Scientist: The target is a DUF1273 domain-containing protein from Butyricicoccus pullicaecorum, and its sequence is: MKQKICFMIGHRDTEETVYPALQRAVRQHVAEYGVNEFVVGRYGQFDRLAAHAVRCVKEEYPQVILTLLQPYYAEKPSSIQTDLFDHIWYPSQMEHVPYRFAIVRANRCAVEHADHLIAYVHRTPSQAGALLAYARRRETQGKMIVFSLTDFLL
The binder is a 74-residue minibinder, and its starting sequence is: QLDFDEMSYEELKQLLYELVGEDGDEELFELFGFLDDFFDDGYYGHRYENEDEARREFREFMAAFKRAYRRKNQ

Structure prediction before any mutation:
Amino acid sequence: MKQKICFMIGHRDTEETVYPALQRAVRQHVAEYGVNEFVVGRYGQFDRLAAHAVRCVKEEYPQVILTLLQPYYAEKPSSIQTDLFDHIWYPSQMEHVPYRFAIVRANRCAVEHADHLIAYVHRTPSQAGALLAYARRRETQGKMIVFSLTDFLL
Amino acid sequence: QLDFDEMSYEELKQLLYELVGEDGDEELFELFGFLDDFFDDGYYGHRYENEDEARREFREFMAAFKRAYRRKNQ
């Protein structure tokens, strides 16, 4: 089975009204692009909605894997609902990263690892916006395909 | 020419955001992430418990940013 990975980013205060579009985007990436693994964070509302959207789509496409991006090795495992995720990924590049930068570095690693990005960015300056800009540069280099969720909300 | 010590948080954040967007430099990206988190009590879950620690980290941030800026602009 050829691995095709999609990372998902958005604002930590993302409104729940985004969820129907987010679920449609996830389904589209599975059905039309052959994505079989989604990587999500665990910090904020977008990440919560994204994980939920992938779990719903997994009911229809059971081959899909949901992976939690974890920026900290010594994270408190009891604070994570591990039964909601198939895998937990701690990027090897994190071993020398100061604690303050761990999430930022992990997100950048996730972009670099992904074949696809689903992004919800409607305000800048923001970390989600910076990640999206980085991903767009990688897209122009032919390294990944970027999907902006704001296109579905129109 | 820029006086970074006179810039507002929003001006500094905007400048750093633009610099990150231009070349995707990892150091600038991390500096932006630090700045974005510092004044909003951190989405990433960490408040400084100690004002001296917060001031020290901000001074280190400013020093690192000034060095990175000079490096990028020769």
Every structure and every binding outcome we discuss is computed, not measured, so each one is a prediction. Round one makes F32M + F38M, both in the binder's second helix. What happens?

Colleague: Computed binding goes down sharply, so the starting design stays. F32 packs on the target's P125, S126, Q127 and A130, while F38 has no steady target contact. The variant gets no trustworthy pose, so its new contacts can't be read. Methionine is nonpolar too, so perhaps F32's aromatic ring matters here, but the two edits aren't separated.

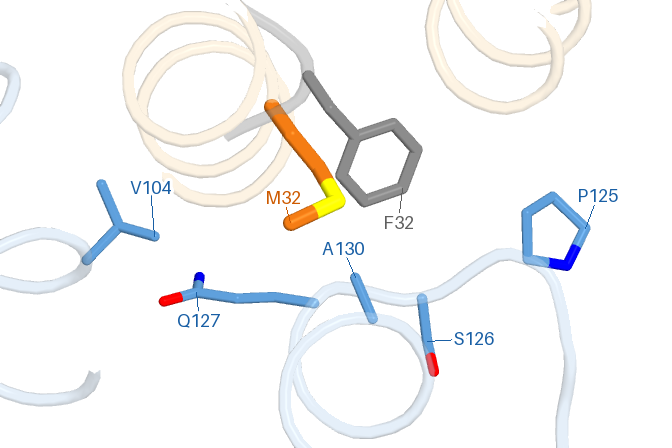
Close-up of F32M, with the old side chain in gray, the new one in orange and the target's V104, P125, S126, Q127 and A130 in blue. Dashes in these pictures mark polar contacts in a single prediction; some don't hold up in repeat predictions, and the text doesn't count them.

Scientist: Next is E22K + D36N, one edit late in helix 1 and one in helix 2. Does that pair change anything?

Colleague: It is expected to be a stronger binder, and both edits are carried forward. K22 only grazes the target's R137, where E22 had no steady contact. N36 keeps just a light touch on Q127, which D36 had held with a hydrogen bond. Elsewhere, F29 gains packing on Y134 and E26 loses its packing on R108. These contacts don't explain the gain: a lysine beside an arginine isn't an obvious help.

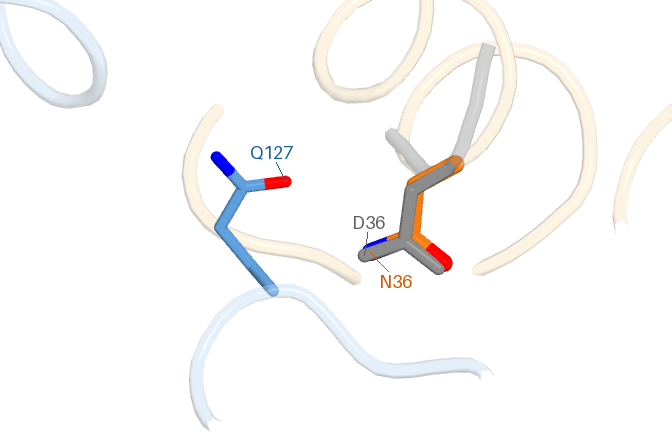
Close-up of D36N with the target's Q127.

Scientist: Now E30S, a single edit in helix 2. How does the smaller, uncharged side chain do?

Colleague: Predicted binding is essentially unchanged, so the best design so far keeps E30. That glutamate packs on the target's F101 and forms a salt bridge with R105; S30 keeps only the F101 contact. E26 regains packing on R108, while F29 loses Y134. E26 also pairs with R105, which may be why losing one charge costs so little.

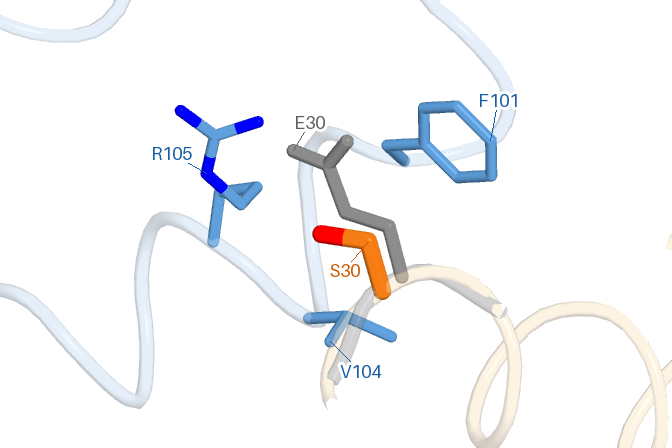
Close-up of E30S with the target's F101, V104 and R105.

Scientist: What about D23V + R47H, with D23 in the loop after helix 1 and R47 in helix 3?

Colleague: This one is much less likely to bind, by the model, and neither edit is kept. D23 lightly touches the target's R137, and R47 lightly touches Y72 and Y99. The variant has no dependable pose to compare. Such slight contacts don't account for so large a drop, and the round can't say which edit is responsible.

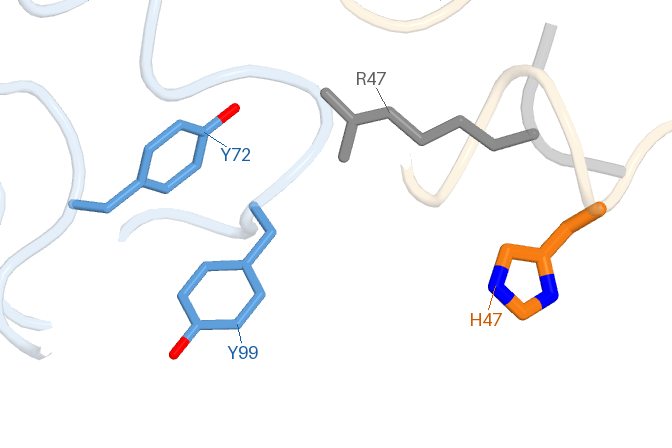
Close-up of R47H, laid onto the earlier design's pose, with the target's Y72 and Y99.

Scientist: The next round returns to F32 and adds a helix 3 position: F32S + Y44L.

Colleague: The pair is expected to hurt binding badly, and the best design so far stands. F32 still covers P125, S126, Q127 and A130. Y44's side chain hydrogen-bonds to the target's backbone at R100 and F101, and packs on R100, F101 and V104. No reliable pose emerges for the variant. Serine has no ring and leucine can't form hydrogen bonds, so either edit could plausibly contribute.

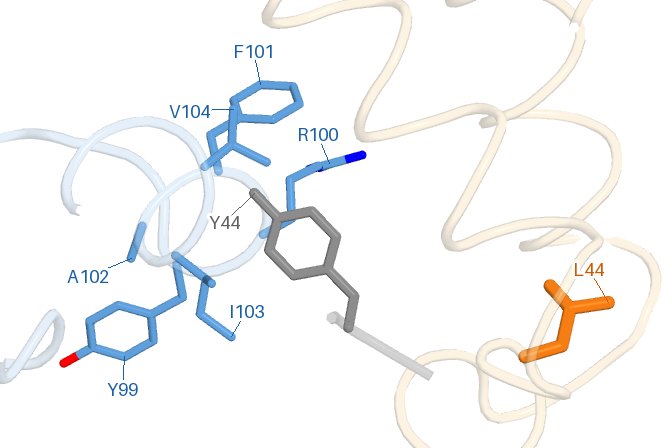
Close-up of Y44L, laid onto the earlier design's pose, with the target's Y99, R100, F101, A102, I103 and V104.

Scientist: E26A removes a charge near the start of helix 2. Does the model care?

Colleague: Hardly: computed binding stays about level, and E26 remains. The glutamate packs on the target's R105 and forms a salt bridge with it, whereas A26 only brushes R105 and R108. E30 also pairs with R105 in this design, so it may cover for the missing charge.

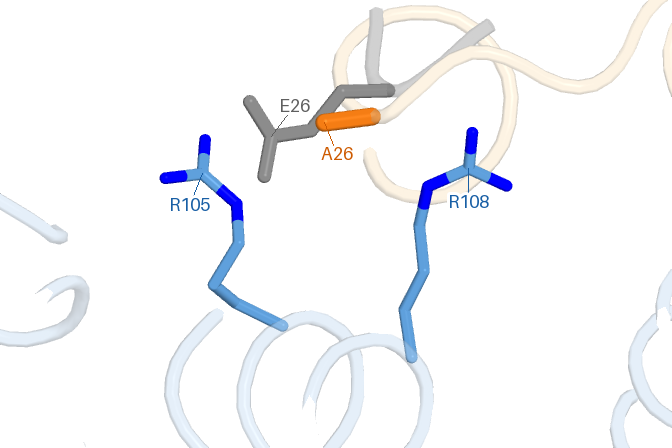
Close-up of E26A with the target's R105 and R108.

Scientist: Then G21V, toward the end of helix 1, gives a bare glycine a side chain.

Colleague: That edit is expected to help, and V21 joins the best design so far. G21 touches the target through a backbone hydrogen bond to R137. V21 keeps that bond and adds packing on A133. A small nonpolar side chain against an alanine is a likely source of the gain.

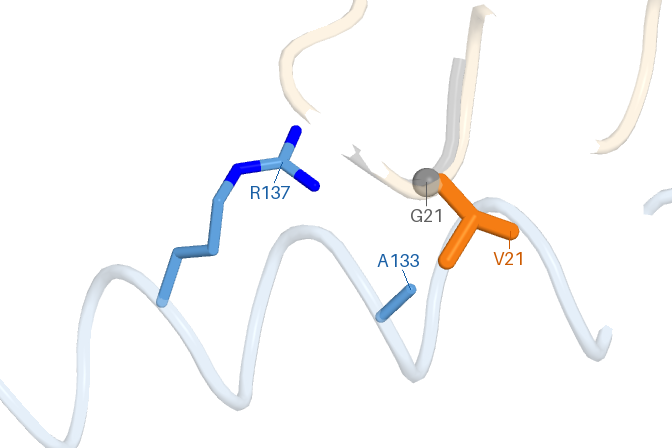
Close-up of G21V with the target's A133 and R137.

Scientist: Round eight pairs Y17F in helix 1 with G33Y in helix 2. What does the model say?

Colleague: Predicted binding is improved, and both edits carry forward. F17 packs on the same target residues as Y17 did: T124, P125, G129 and A130. G33 barely meets V104 and Q127, while Y33 packs on I103, V104 and Q127 and hydrogen-bonds to N107. E30 also gains V104, and the binder's Y43 loses its packing on the target's own Y43. Most new contact comes with Y33's large aromatic side chain, though the edits aren't tested apart.

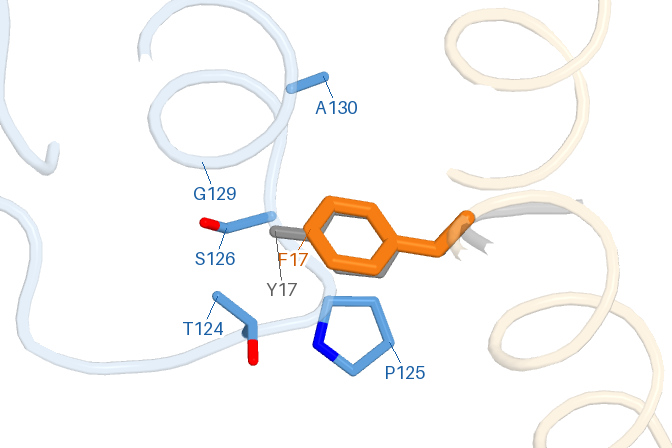
Close-up of Y17F with the target's T124, P125, S126, G129 and A130.

Scientist: Now G24A + F34I, one in the loop after helix 1 and one in helix 2.

Colleague: The result is expected to be a weaker binder, so G24 and F34 stay. G24's backbone hydrogen-bonds to the target's R108 and R137; A24 keeps only R108 and packs on Y134. F34 packs on R100, while I34 packs on F101 instead. V20 and V21 also lose their backbone hydrogen bonds to R137, and V20 its packing on A130. Losing the hold on R137 fits the decline, but the edits come together.

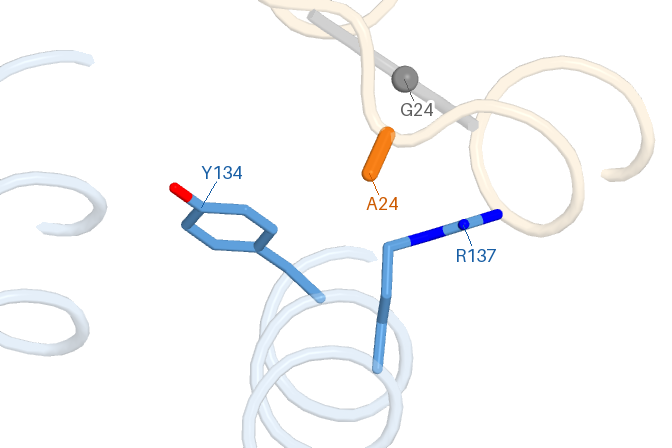
Close-up of G24A with the target's Y134 and R137.

Scientist: F32N tests that phenylalanine by itself. Where does it land?

Colleague: Computed binding falls steeply, and F32 stays. With only one edit, the loss belongs to this position. The ring packs on P125, S126, Q127 and A130, and the asparagine variant has no credible pose. A polar side chain is probably a poor substitute for an aromatic one here.

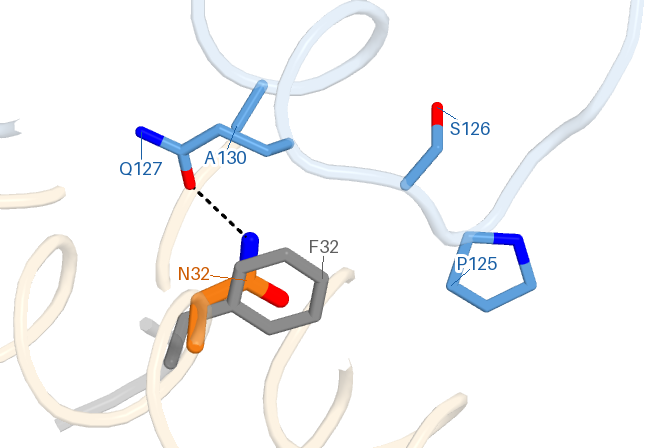
Close-up of F32N with the target's P125, S126, Q127 and A130.

Scientist: What of E30D + F34L, both in helix 2?

Colleague: By the model it is no more and no less likely to bind, so the best design so far is kept. E30 packs on F101 and V104; D30 packs on F101 and R105 and forms a salt bridge with R105. L34 packs on F101 where F34 packs on R100. E26 gives up its salt bridge with R105 but packs on R108, and Y33 loses its hydrogen bond to N107. The charge pairing with R105 seems to pass from E26 to D30, which may keep things even.

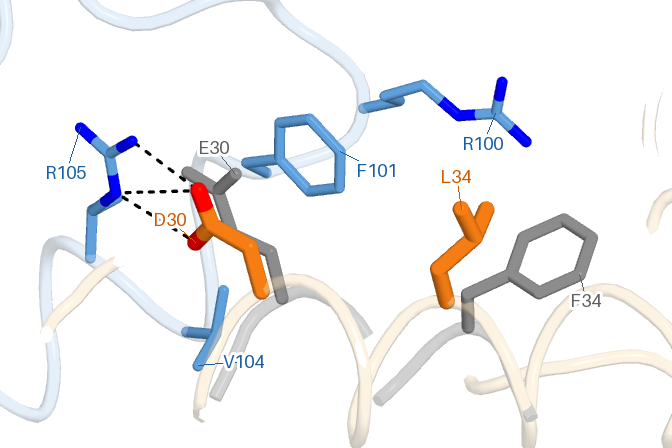
Close-up of E30D + F34L with the target's R100, F101, V104 and R105.

Scientist: Y33L swaps the helix 2 tyrosine for a nonpolar side chain without a ring. Does it hold up?

Colleague: No, predicted binding is greatly reduced, and Y33 stays. L33 still packs on V104 and Q127 but loses I103 and the hydrogen bond to N107. Around it, V20 loses A130, G24 loses its backbone hydrogen bond to R108, and E30 trades F101 for R105, while F34 picks up F101. The previous round lost the N107 bond at no clear cost, so the missing aromatic bulk probably matters more.

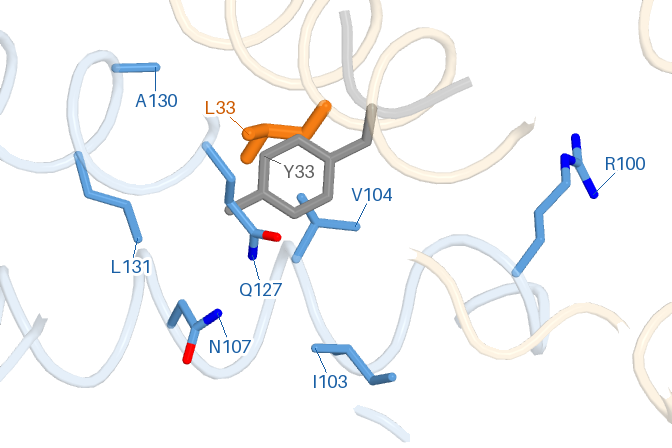
Close-up of Y33L with the target's R100, I103, V104, N107, Q127, A130 and L131.

Scientist: Back to the loop after helix 1, with D23E + D25W.

Colleague: The pair is expected to be a far weaker binder, and both aspartates remain. D23 grazes the target's R137 and D25 grazes R108. The variant yields no pose worth reading. E23 keeps the negative charge, so charge at that position doesn't explain the fall, and neither do the light contacts.

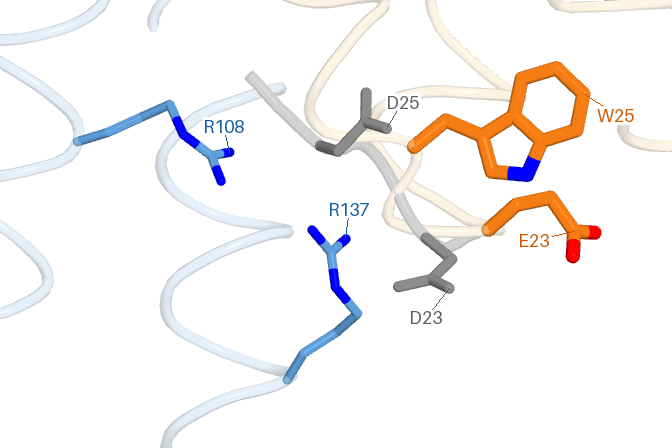
Close-up of D23E + D25W, laid onto the earlier design's pose, with the target's R108 and R137.

Scientist: F29Q + E30F puts a polar side chain and a ring next to each other in helix 2. What follows?

Colleague: Computed binding drops, so F29 and E30 stay. F29 packs on V104, R108, A130, L131 and Y134. Q29 packs only on R108, though its side chain hydrogen-bonds to the backbone of A130. F30 keeps E30's contacts with F101 and V104; Y33 gains F101 but loses its bond to N107. Trading nonpolar contact for a polar side chain at 29 is a likely cause, not an isolated one.

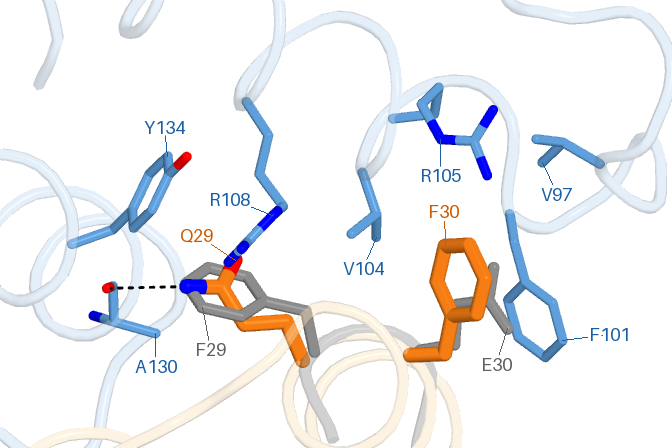
Close-up of F29Q + E30F with the target's V97, F101, V104, R105, R108, A130 and Y134.

Scientist: And F29L + F32T, which removes two rings from the same helix?

Colleague: It is far less likely to bind, by the model, and both phenylalanines remain. Between them they cover the target from V104 and R108 to P125, A130 and Y134, and the variant has no usable pose. F32N alone already falls this far, so threonine at 32 could be enough; the effect of F29L stays unknown.

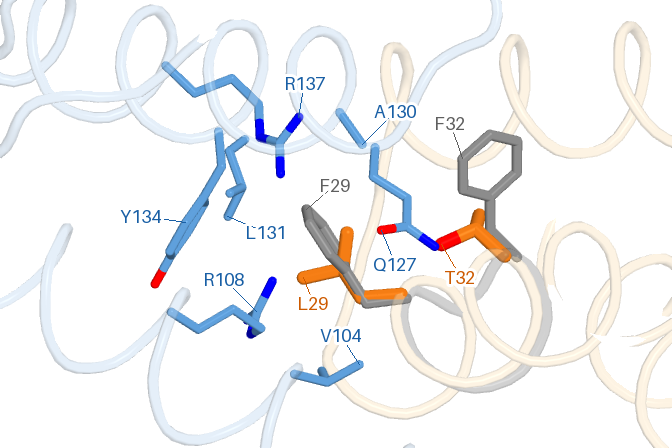
Close-up of F29L + F32T, laid onto the earlier design's pose, with the target's V104, R108, Q127, A130, L131, Y134 and R137.

Scientist: N36D + H46K restores the aspartate in helix 2 and changes a helix 3 residue. Which way does it go?

Colleague: Computed binding goes up, and both edits are taken on. N36 barely touches the target's Q127, while D36 packs on it and hydrogen-bonds to it. Neither H46 nor K46 has a steady target contact, and F29 loses Y134. The recovered hold on Q127 fits the gain, but H46K isn't tested alone.

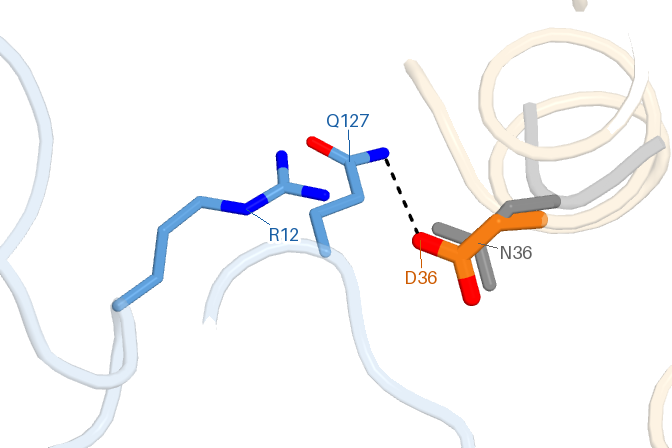
Close-up of N36D with the target's R12 and Q127.

Scientist: So which design finishes on top, and what separates it from the start?

Colleague: That latest one does. It carries Y17F, G21V, E22K, G33Y and H46K, and is predicted to bind far better than the start. Its sequence is: QLDFDEMSYEELKQLLFELVVKDGDEELFELFYFLDDFFDDGYYGKRYENEDEARREFREFMAAFKRAYRRKNQ

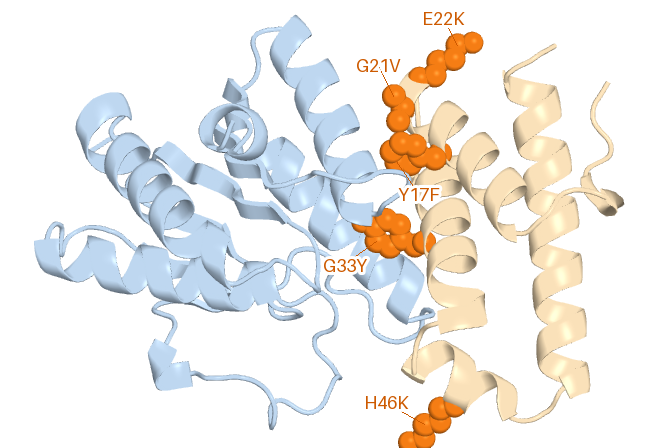
The whole final complex, with the target in pale blue, the binder in pale orange and the side chains that differ from the start as orange spheres.

Scientist: What does this target want from a binder, then?

Colleague: The predictions favor a second helix rich in aromatic residues. Keep phenylalanine at 32, against P125, S126 and Q127: methionine, serine, threonine and asparagine all come with steep predicted losses, and asparagine does so alone. Keep tyrosine at 33, since leucine alone also fares far worse. Phenylalanine at 29 suits the nonpolar patch around V104, A130 and L131, though its replacements were only tried alongside other edits.

On helix 1, F17 packs against P125 and A130, and a small nonpolar side chain at 21 suits A133. The backbone at V20, V21 and G24 holds R137, so changes near that turn are risky, including at D23 and D25, although no single edit there is isolated.

Acids suit the arginines: in the final model E26 pairs with R105, E30 with R100, and D37 and D41 with R12. Losing the charge at 26 or 30 alone changes little, so those two look replaceable one at a time. D36 is a sensible partner for Q127, with the caveat that it was never tested by itself.

Above all, avoid putting small or polar side chains where the rings at 32 and 33 sit.